A minibinder for a Bacteroidota glyoxalase: design review

The starting design is an 88-residue minibinder that lays its second and third helices against a helical surface of a glyoxalase from Bacteroidota.

Target sequence: MSAQTEKATDSLALIRNYLLDIQKAVNTKQPQKHKVAKLDSLIRLATKQQAVFERNLSPVLKNKREVVAMESSLNFILQSMVLYKTGIKNSQSRSAHAETLYLNKNISILANKITYYCKTAK

Starting design: FGNNMTPKNRRRAERLERKLKKTLRKVERLAKAAKSGDPKIEDALEKAEVRAERLAEKLHILLVNNQAPTPGMSAFLSDVFTYFLMLP

Modelled complex:
């Protein structure tokens, strides 16, 4: 396994951990200000590791279905977080609740896929 | 789509949605044909799957940037992304 492949795999493992922390923060009752601050920090960390992952992908791997699926799911989650944060900031509880459904489902599935991918890439 | 999109962005979103649905139908046809084990069909299937995922991503980003996803569209896109994640 190359040093680039190890960095890509390590970045995915970190992304998985940040996503699980995002899921926990979304599902935890807490003051809005603290929730938004925690989510912003976690999103920034996940986005930083997304850039590391992308920089360490070969052109061949970048276009493999499995990798594209993980990247697209991650981008969906991050965009759904934009909608979630807007919803809680604007007191739009129905809109924010709808986003939690997509976030919970997609984070769980992506986290499982990352775990499987990192095991089999060894 | 939501009512808060410009006509230009609405037309772009409509084109992306049509391309996505067309590509998903192609994925379905290729998936059935790929049961034969033909490497050329399997390669075409993978390319169609990648294209569908990228179209769904572009559509979702466009809708979120315009604060325009409807509940039905969000559910559809969520299903697309999870479908491809759960493929063996």
């Amino acid at each position: 396994m190359s040093a680039q492949t190890e960095k890509a795999t390590d970045s995915l493992a970190l992304i998985r951990n940040y996503l699980l922390d995002i899921q926990k923060a979304v599902n935890t009752k807490q003051p809005q200000k603290h929730k938004v601050a925690k989510l912003d920090s976690l999103i920034r960390l996940a986005t930083k590791q997304q850039a590391v992952f992308e920089r360490n992908l070969s052109p061949v791997l970048k276009n493999k279905r499995e990798v594209v699926a993980m990247e697209s799911s991650l981008n969906f989650i991050l965009q759904s977080m934009v909608l979630y944060k807007t919803g809680i900031k604007n007191s739009q509880s129905r809109s924010a609740h709808a986003e939690t459904l997509y976030l919970n489902k997609n984070i769980s599935i992506l986290a499982n896929k990352i775990t499987y991918y990192c095991k089999t890439a060894k | 789509f939501g009512n808060n999109m410009t006509p230009k962005n609405r037309r772009r979103a409509e084109r992306l949605e049509r391309k996505l649905k067309k590509t998903l139908r192609k994925v379905e046809r290729l998936a059935k044909a790929a049961k034969s084990g033909d490497p050329k069909i399997e390669d075409a299937l993978e390319k169609a799957e990648v294209r569908a995922e990228r179209l769904a991503e572009k559509l979702h980003i466009l809708l979120v940037n315009n604060q325009a996803p409807t509940p039905g569209m969000s559910a559809f896109l969520s299903d697309v992304f999870t479908y491809f994640l759960m493929l063996p």

The binder's second helix runs from target R65, beside its own acidic E46 and E49, to target V82 and L83, which meet its V64. The third helix sets F81 against target S72 and F76, and nests L85 among target A69, M70, S73, I109, L110 and K113. All structures and binding effects here are computed, and would need experiments to confirm them. Each mutant is made from, and compared with, the incumbent, the best binder so far.

1. After E46D and L85I, predicted binding is reduced. The shorter aspartate loses the hydrogen bond to the backbone of target R65, and isoleucine no longer reaches target S73 or L110. Both mutations preserve chemical character, which suggests that reach and shape matter.

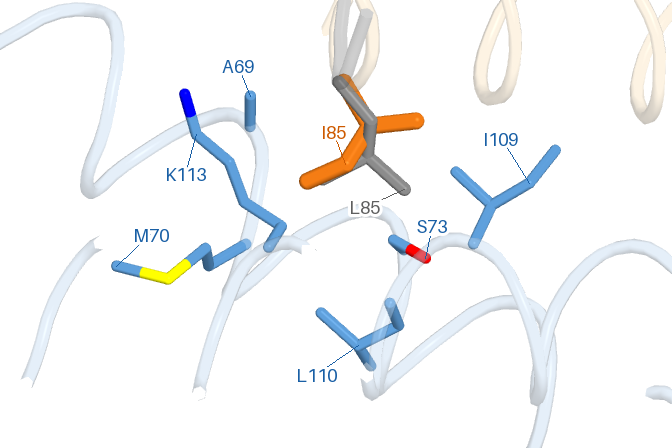
L85I among target A69, M70, S73, I109, L110 and K113, with the old side chain gray, the new one orange and target residues blue. Dashes in these pictures mark polar contacts in a single prediction; only those that persist from model to model count as bonds in the text.

2. Predicted affinity after V50S, E57F and L77N stands far below the incumbent's. The mutant cannot be placed reliably, so its contacts are unknown. Serine offers less surface to target R65 and V68, and phenylalanine cannot reproduce E57's hydrogen bonds to target S72 and N75. Binder L77 only grazes the target, so its replacement may act through the binder's own fold.

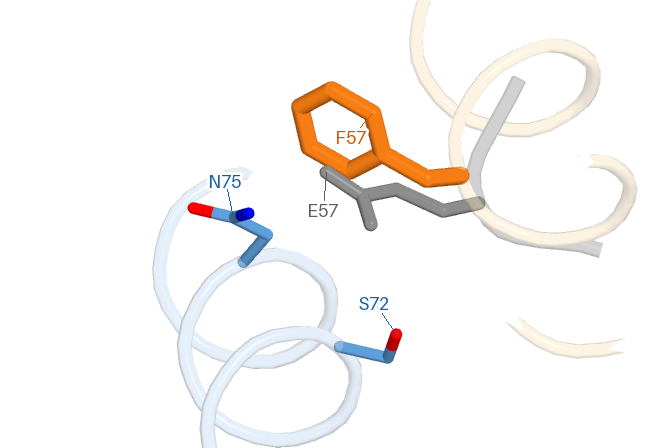
E57F laid onto the incumbent's pose, beside target S72 and N75.

3. Carrying V64G and F81Y, the binder is expected to attach far less firmly. No dependable bound arrangement emerges. Glycine removes the side chain that meets target Q79, V82 and L83 and may loosen the helix, while tyrosine's hydroxyl may fit poorly near target S72 and F76.

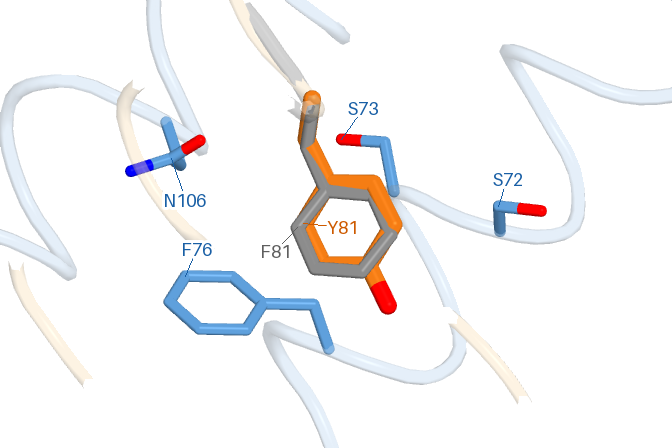
F81Y with target S72, S73, F76 and N106.

4. With H60Y and S74Q, the predicted result is an improvement in binding. Tyrosine keeps the contacts with target F76 and Q79 and adds a hydrogen bond to S80. Glutamine stays against target Y102 and bonds to E99. Both longer side chains seem to reach new polar partners without sacrificing packing, and the pair is carried forward.

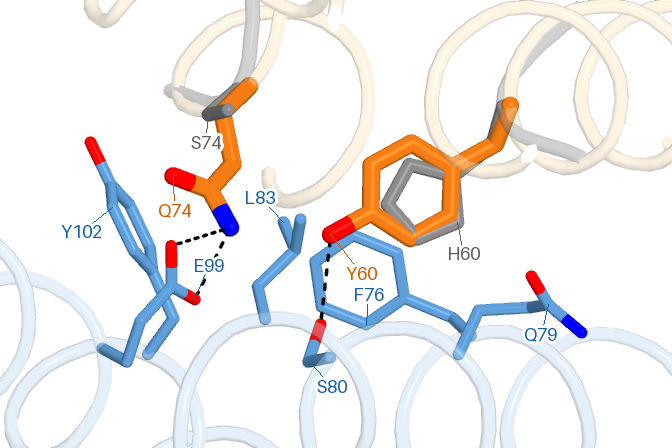
H60Y and S74Q with target F76, Q79, S80, E99 and Y102.

5. In a word, the prediction for Q74M and A75S is worse. Methionine lies against target F76 and Y102 but gives up the bond to E99, and serine retains little of alanine's contact with target Y102. The nonpolar contact apparently does not repay these losses.

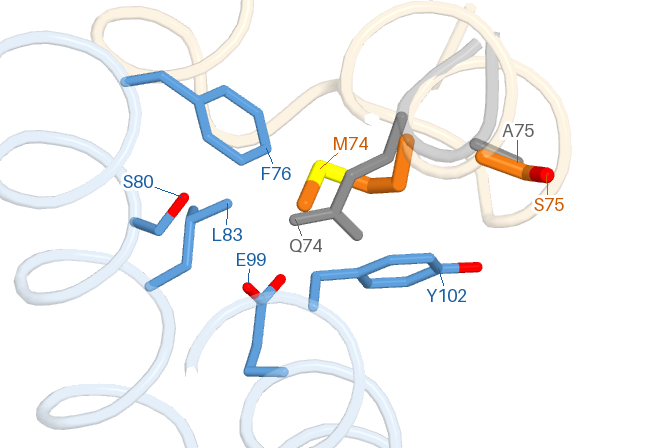
Q74M and A75S near target F76, E99 and Y102.

6. Modelled binding after E49W and V64H is sharply reduced, and the binder's placement is uncertain. Tryptophan cannot keep E49's salt bridge to target R65, and histidine brings a polar ring to the nonpolar patch at target V82 and L83. Either could be responsible.

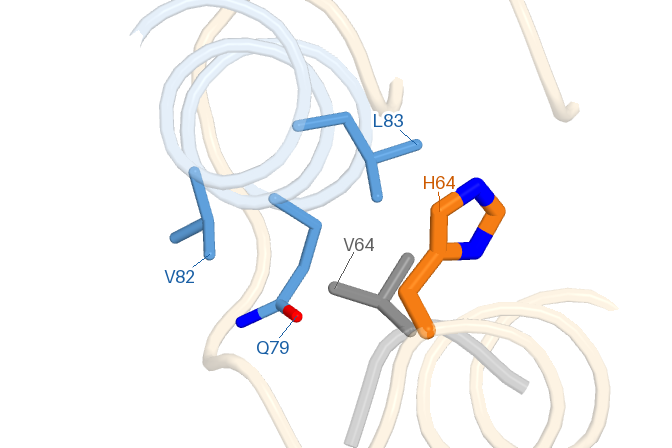
V64H overlaid on the incumbent's pose, with target Q79, V82 and L83.

7. Computed affinity after E46Q and E57K stands about level with the incumbent's, and neither mutation is kept. Glutamine still touches target R65 but loses the bond to its backbone. Lysine trades hydrogen bonds with target S72 and N75 for a salt bridge to E71, and binder I61 gains contact with target N75. Gains and losses may cancel.

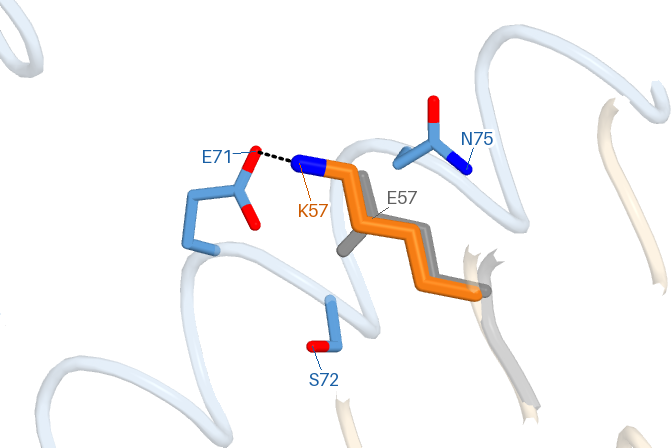
E57K beside target E71, S72 and N75.

8. With F81Y and L85E, the binder is predicted to hold far less firmly, and has no reliable bound position. Glutamate would put a charge in L85's largely nonpolar pocket, a likely penalty. F81Y again accompanies a large loss, though it is never tested alone.

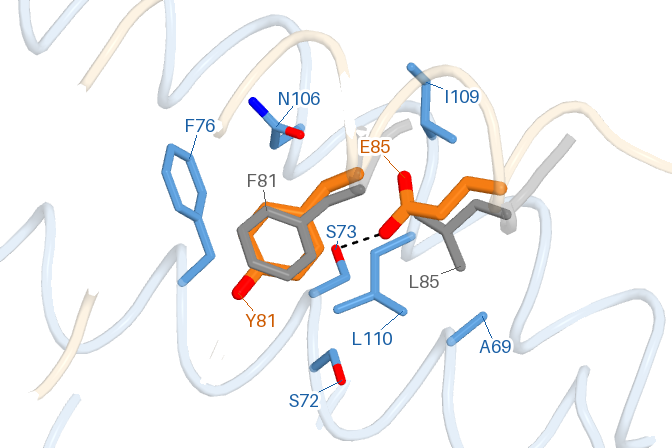
L85E and F81Y with target A69, S72, F76, I109 and L110.

9. Taking on E53L, E57S and T82I brings a computed improvement in binding. Leucine keeps target V68 and A69 and adds S72, while the small serine retains the hydrogen bond to S72. Isoleucine adds target N106 to K105 and I109. Elsewhere, binder E46 gains a salt bridge to target K64 and binder I61 meets target N75, though binder D79 loses its bridge to target K105. Better nonpolar matching at target V68, A69 and I109 plausibly helps, and all three mutations are carried forward.

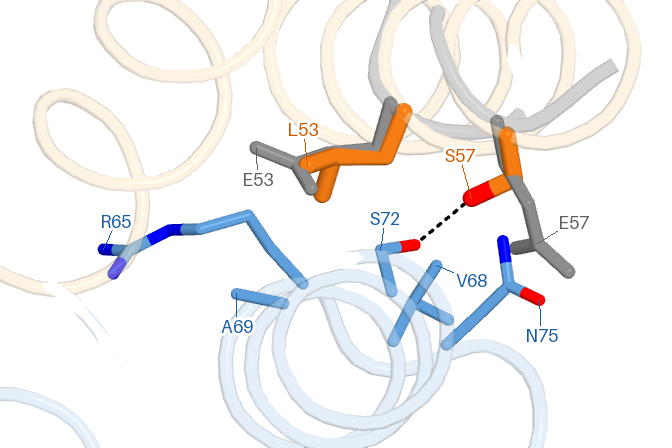
E53L and E57S with target V68, A69, S72 and N75.

10. For E49Q, Y60F and S78I, the one-word forecast is worse. Each new side chain keeps its neighbours but loses a polar link: respectively, the salt bridge to target R65 and the hydrogen bonds to target S80 and N106. Binder S57 also lets go of target S72. Packing alone seems a poor substitute for these links.

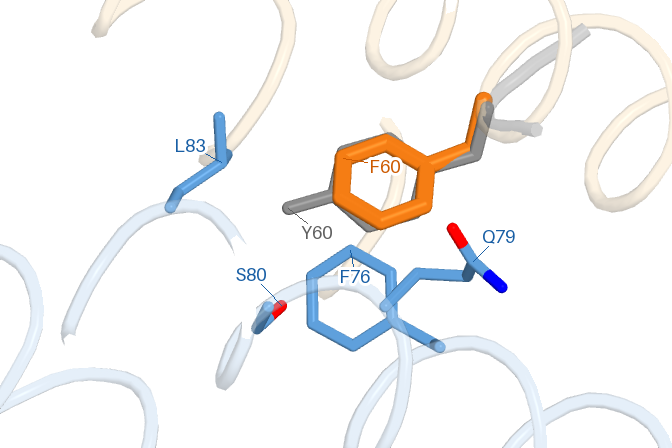
Y60F beside target F76, Q79, S80 and L83.

11. Binding after E46Q, F81M and L85K is predicted to fall. Glutamine forfeits the salt bridge to target K64 and the bond to the R65 backbone. Methionine preserves contact with target S72 and F76, but lysine touches only target I109 and K113, probably because its charge is ill suited to the rest of the pocket.

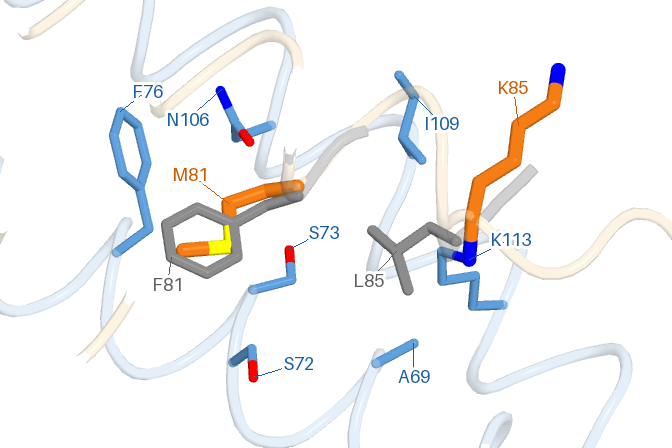
L85K and F81M with target S72, F76, I109 and K113.

12. Expected affinity after I61V and N65H is roughly level with that of the incumbent, which stays. Valine keeps target Q79 and loses N75, while binder residue 65 only brushes target Q79 in either form. The contact with target N75 appears to count for little.

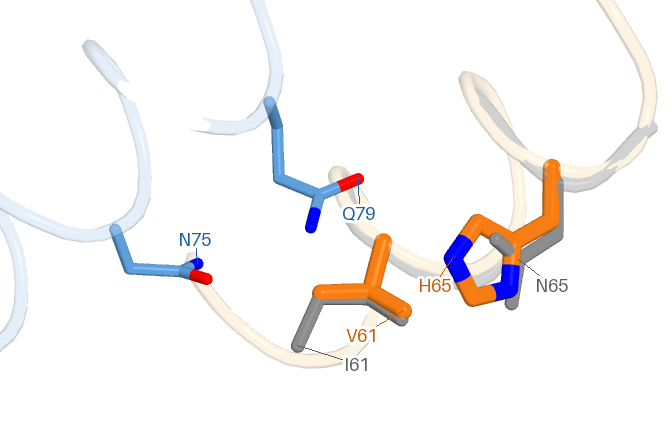
I61V and N65H near target N75 and Q79.

13. Carrying V64W and F84E, the binder is modelled as attaching less firmly. Tryptophan keeps target V82 and L83 but loses Q79. Glutamate gains a salt bridge to target R65, yet binder E46 loses target K64 and binder L53 loses target S72. The bulky ring or the added charge may shift the binder enough to outweigh the new bridge.

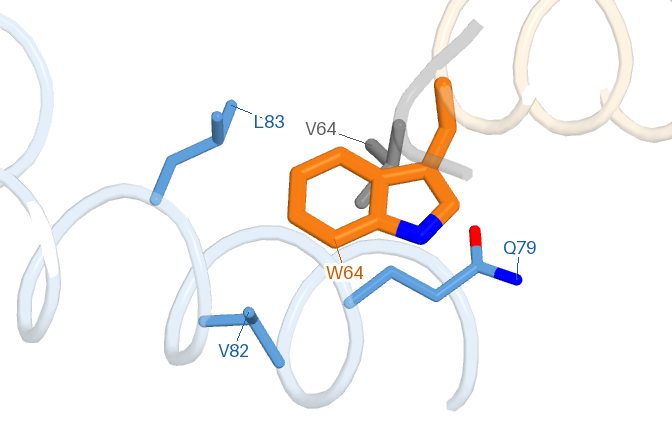
V64W against target Q79, V82 and L83.

14. Were the binder to adopt L53M and Q74I, predicted binding would hardly change, so the incumbent stands. Methionine exchanges target S72 for R65, and isoleucine keeps target F76 and Y102 without bonding to E99. The salt bridges to target K64 and R65 also disappear. The contacts do not explain why this costs so little.

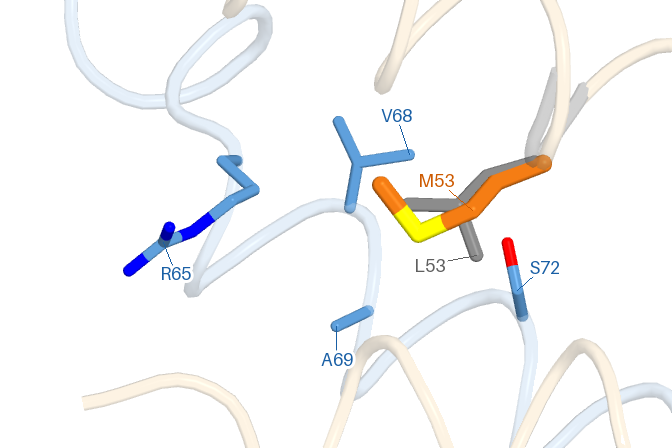
L53M with target R65, V68, A69 and S72.

15. Summed up briefly, F81R and L85I are predicted to be far worse. Arginine adds hydrogen bonds to target S73 and N106, and isoleucine keeps most of leucine's neighbours. However, binder E46 loses target K64, and the backbone of binder F84 releases target R65. Burying arginine's charge may cost more than its new bonds return.

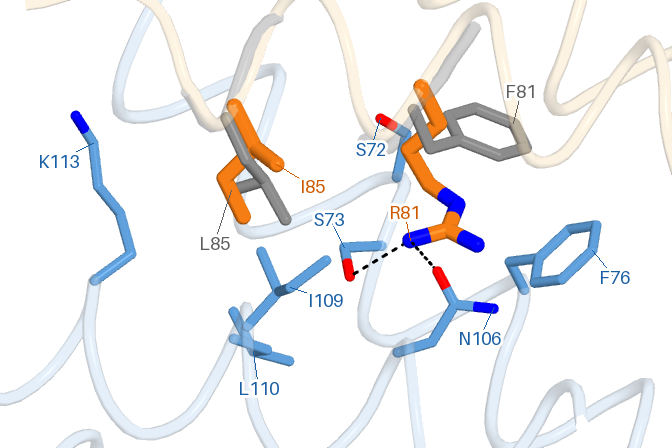
L85I and F81R with target S73, F76, N106, I109 and K113.

16. Computed binding after V50L and S78V is greatly reduced. Leucine adds contact with target N63, but binder E46 loses its links to target K64 and the R65 backbone, perhaps displaced by the larger neighbour. Valine stays against target F76 and Y102 but lacks the hydroxyl that bonds to N106.

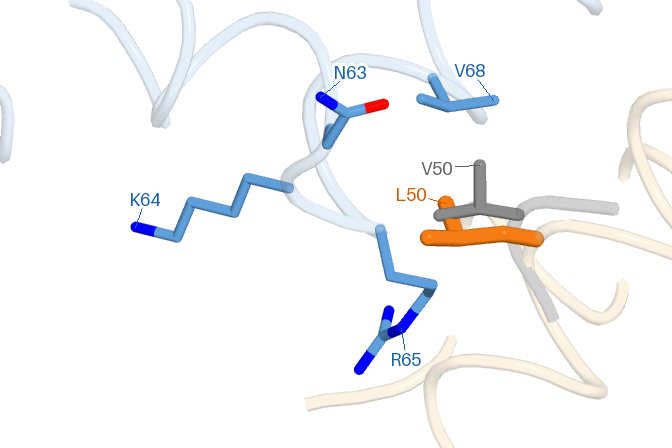
V50L beside target N63, K64, R65 and V68.

The best design is mutant 9, which carries E53L, E57S, H60Y, S74Q and T82I. It is predicted to bind far better than the start, with a confidently modelled interface.

Final design: FGNNMTPKNRRRAERLERKLKKTLRKVERLAKAAKSGDPKIEDALEKAEVRALRLASKLYILLVNNQAPTPGMQAFLSDVFIYFLMLP

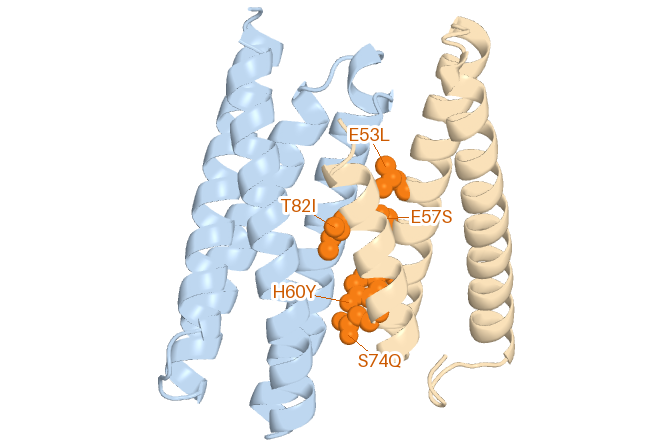
The final complex, with the target pale blue, the binder pale orange and side chains that differ from the start as orange spheres.

The predictions favor a nonpolar core: binder F81 against target F76, L85 in the pocket around target M70, I109 and L110, and L53 and I82 alongside. They also favor compact valines at binder positions 50 and 64. Around this core, they prefer hydroxyls on binder Y60 and S78 for target S80 and N106, and glutamates at 46 and 49 for target K64 and R65. Binder positions 53, 57, 61 and 74 look more tolerant, although the best design uses S57 and Q74 to bond with target S72 and E99. The changes to avoid are charge or isoleucine at 85, replacement of F81, size changes at 50 or 64, and nonpolar residues at 78. Because every mutant combines mutations, each of these preferences remains an inference.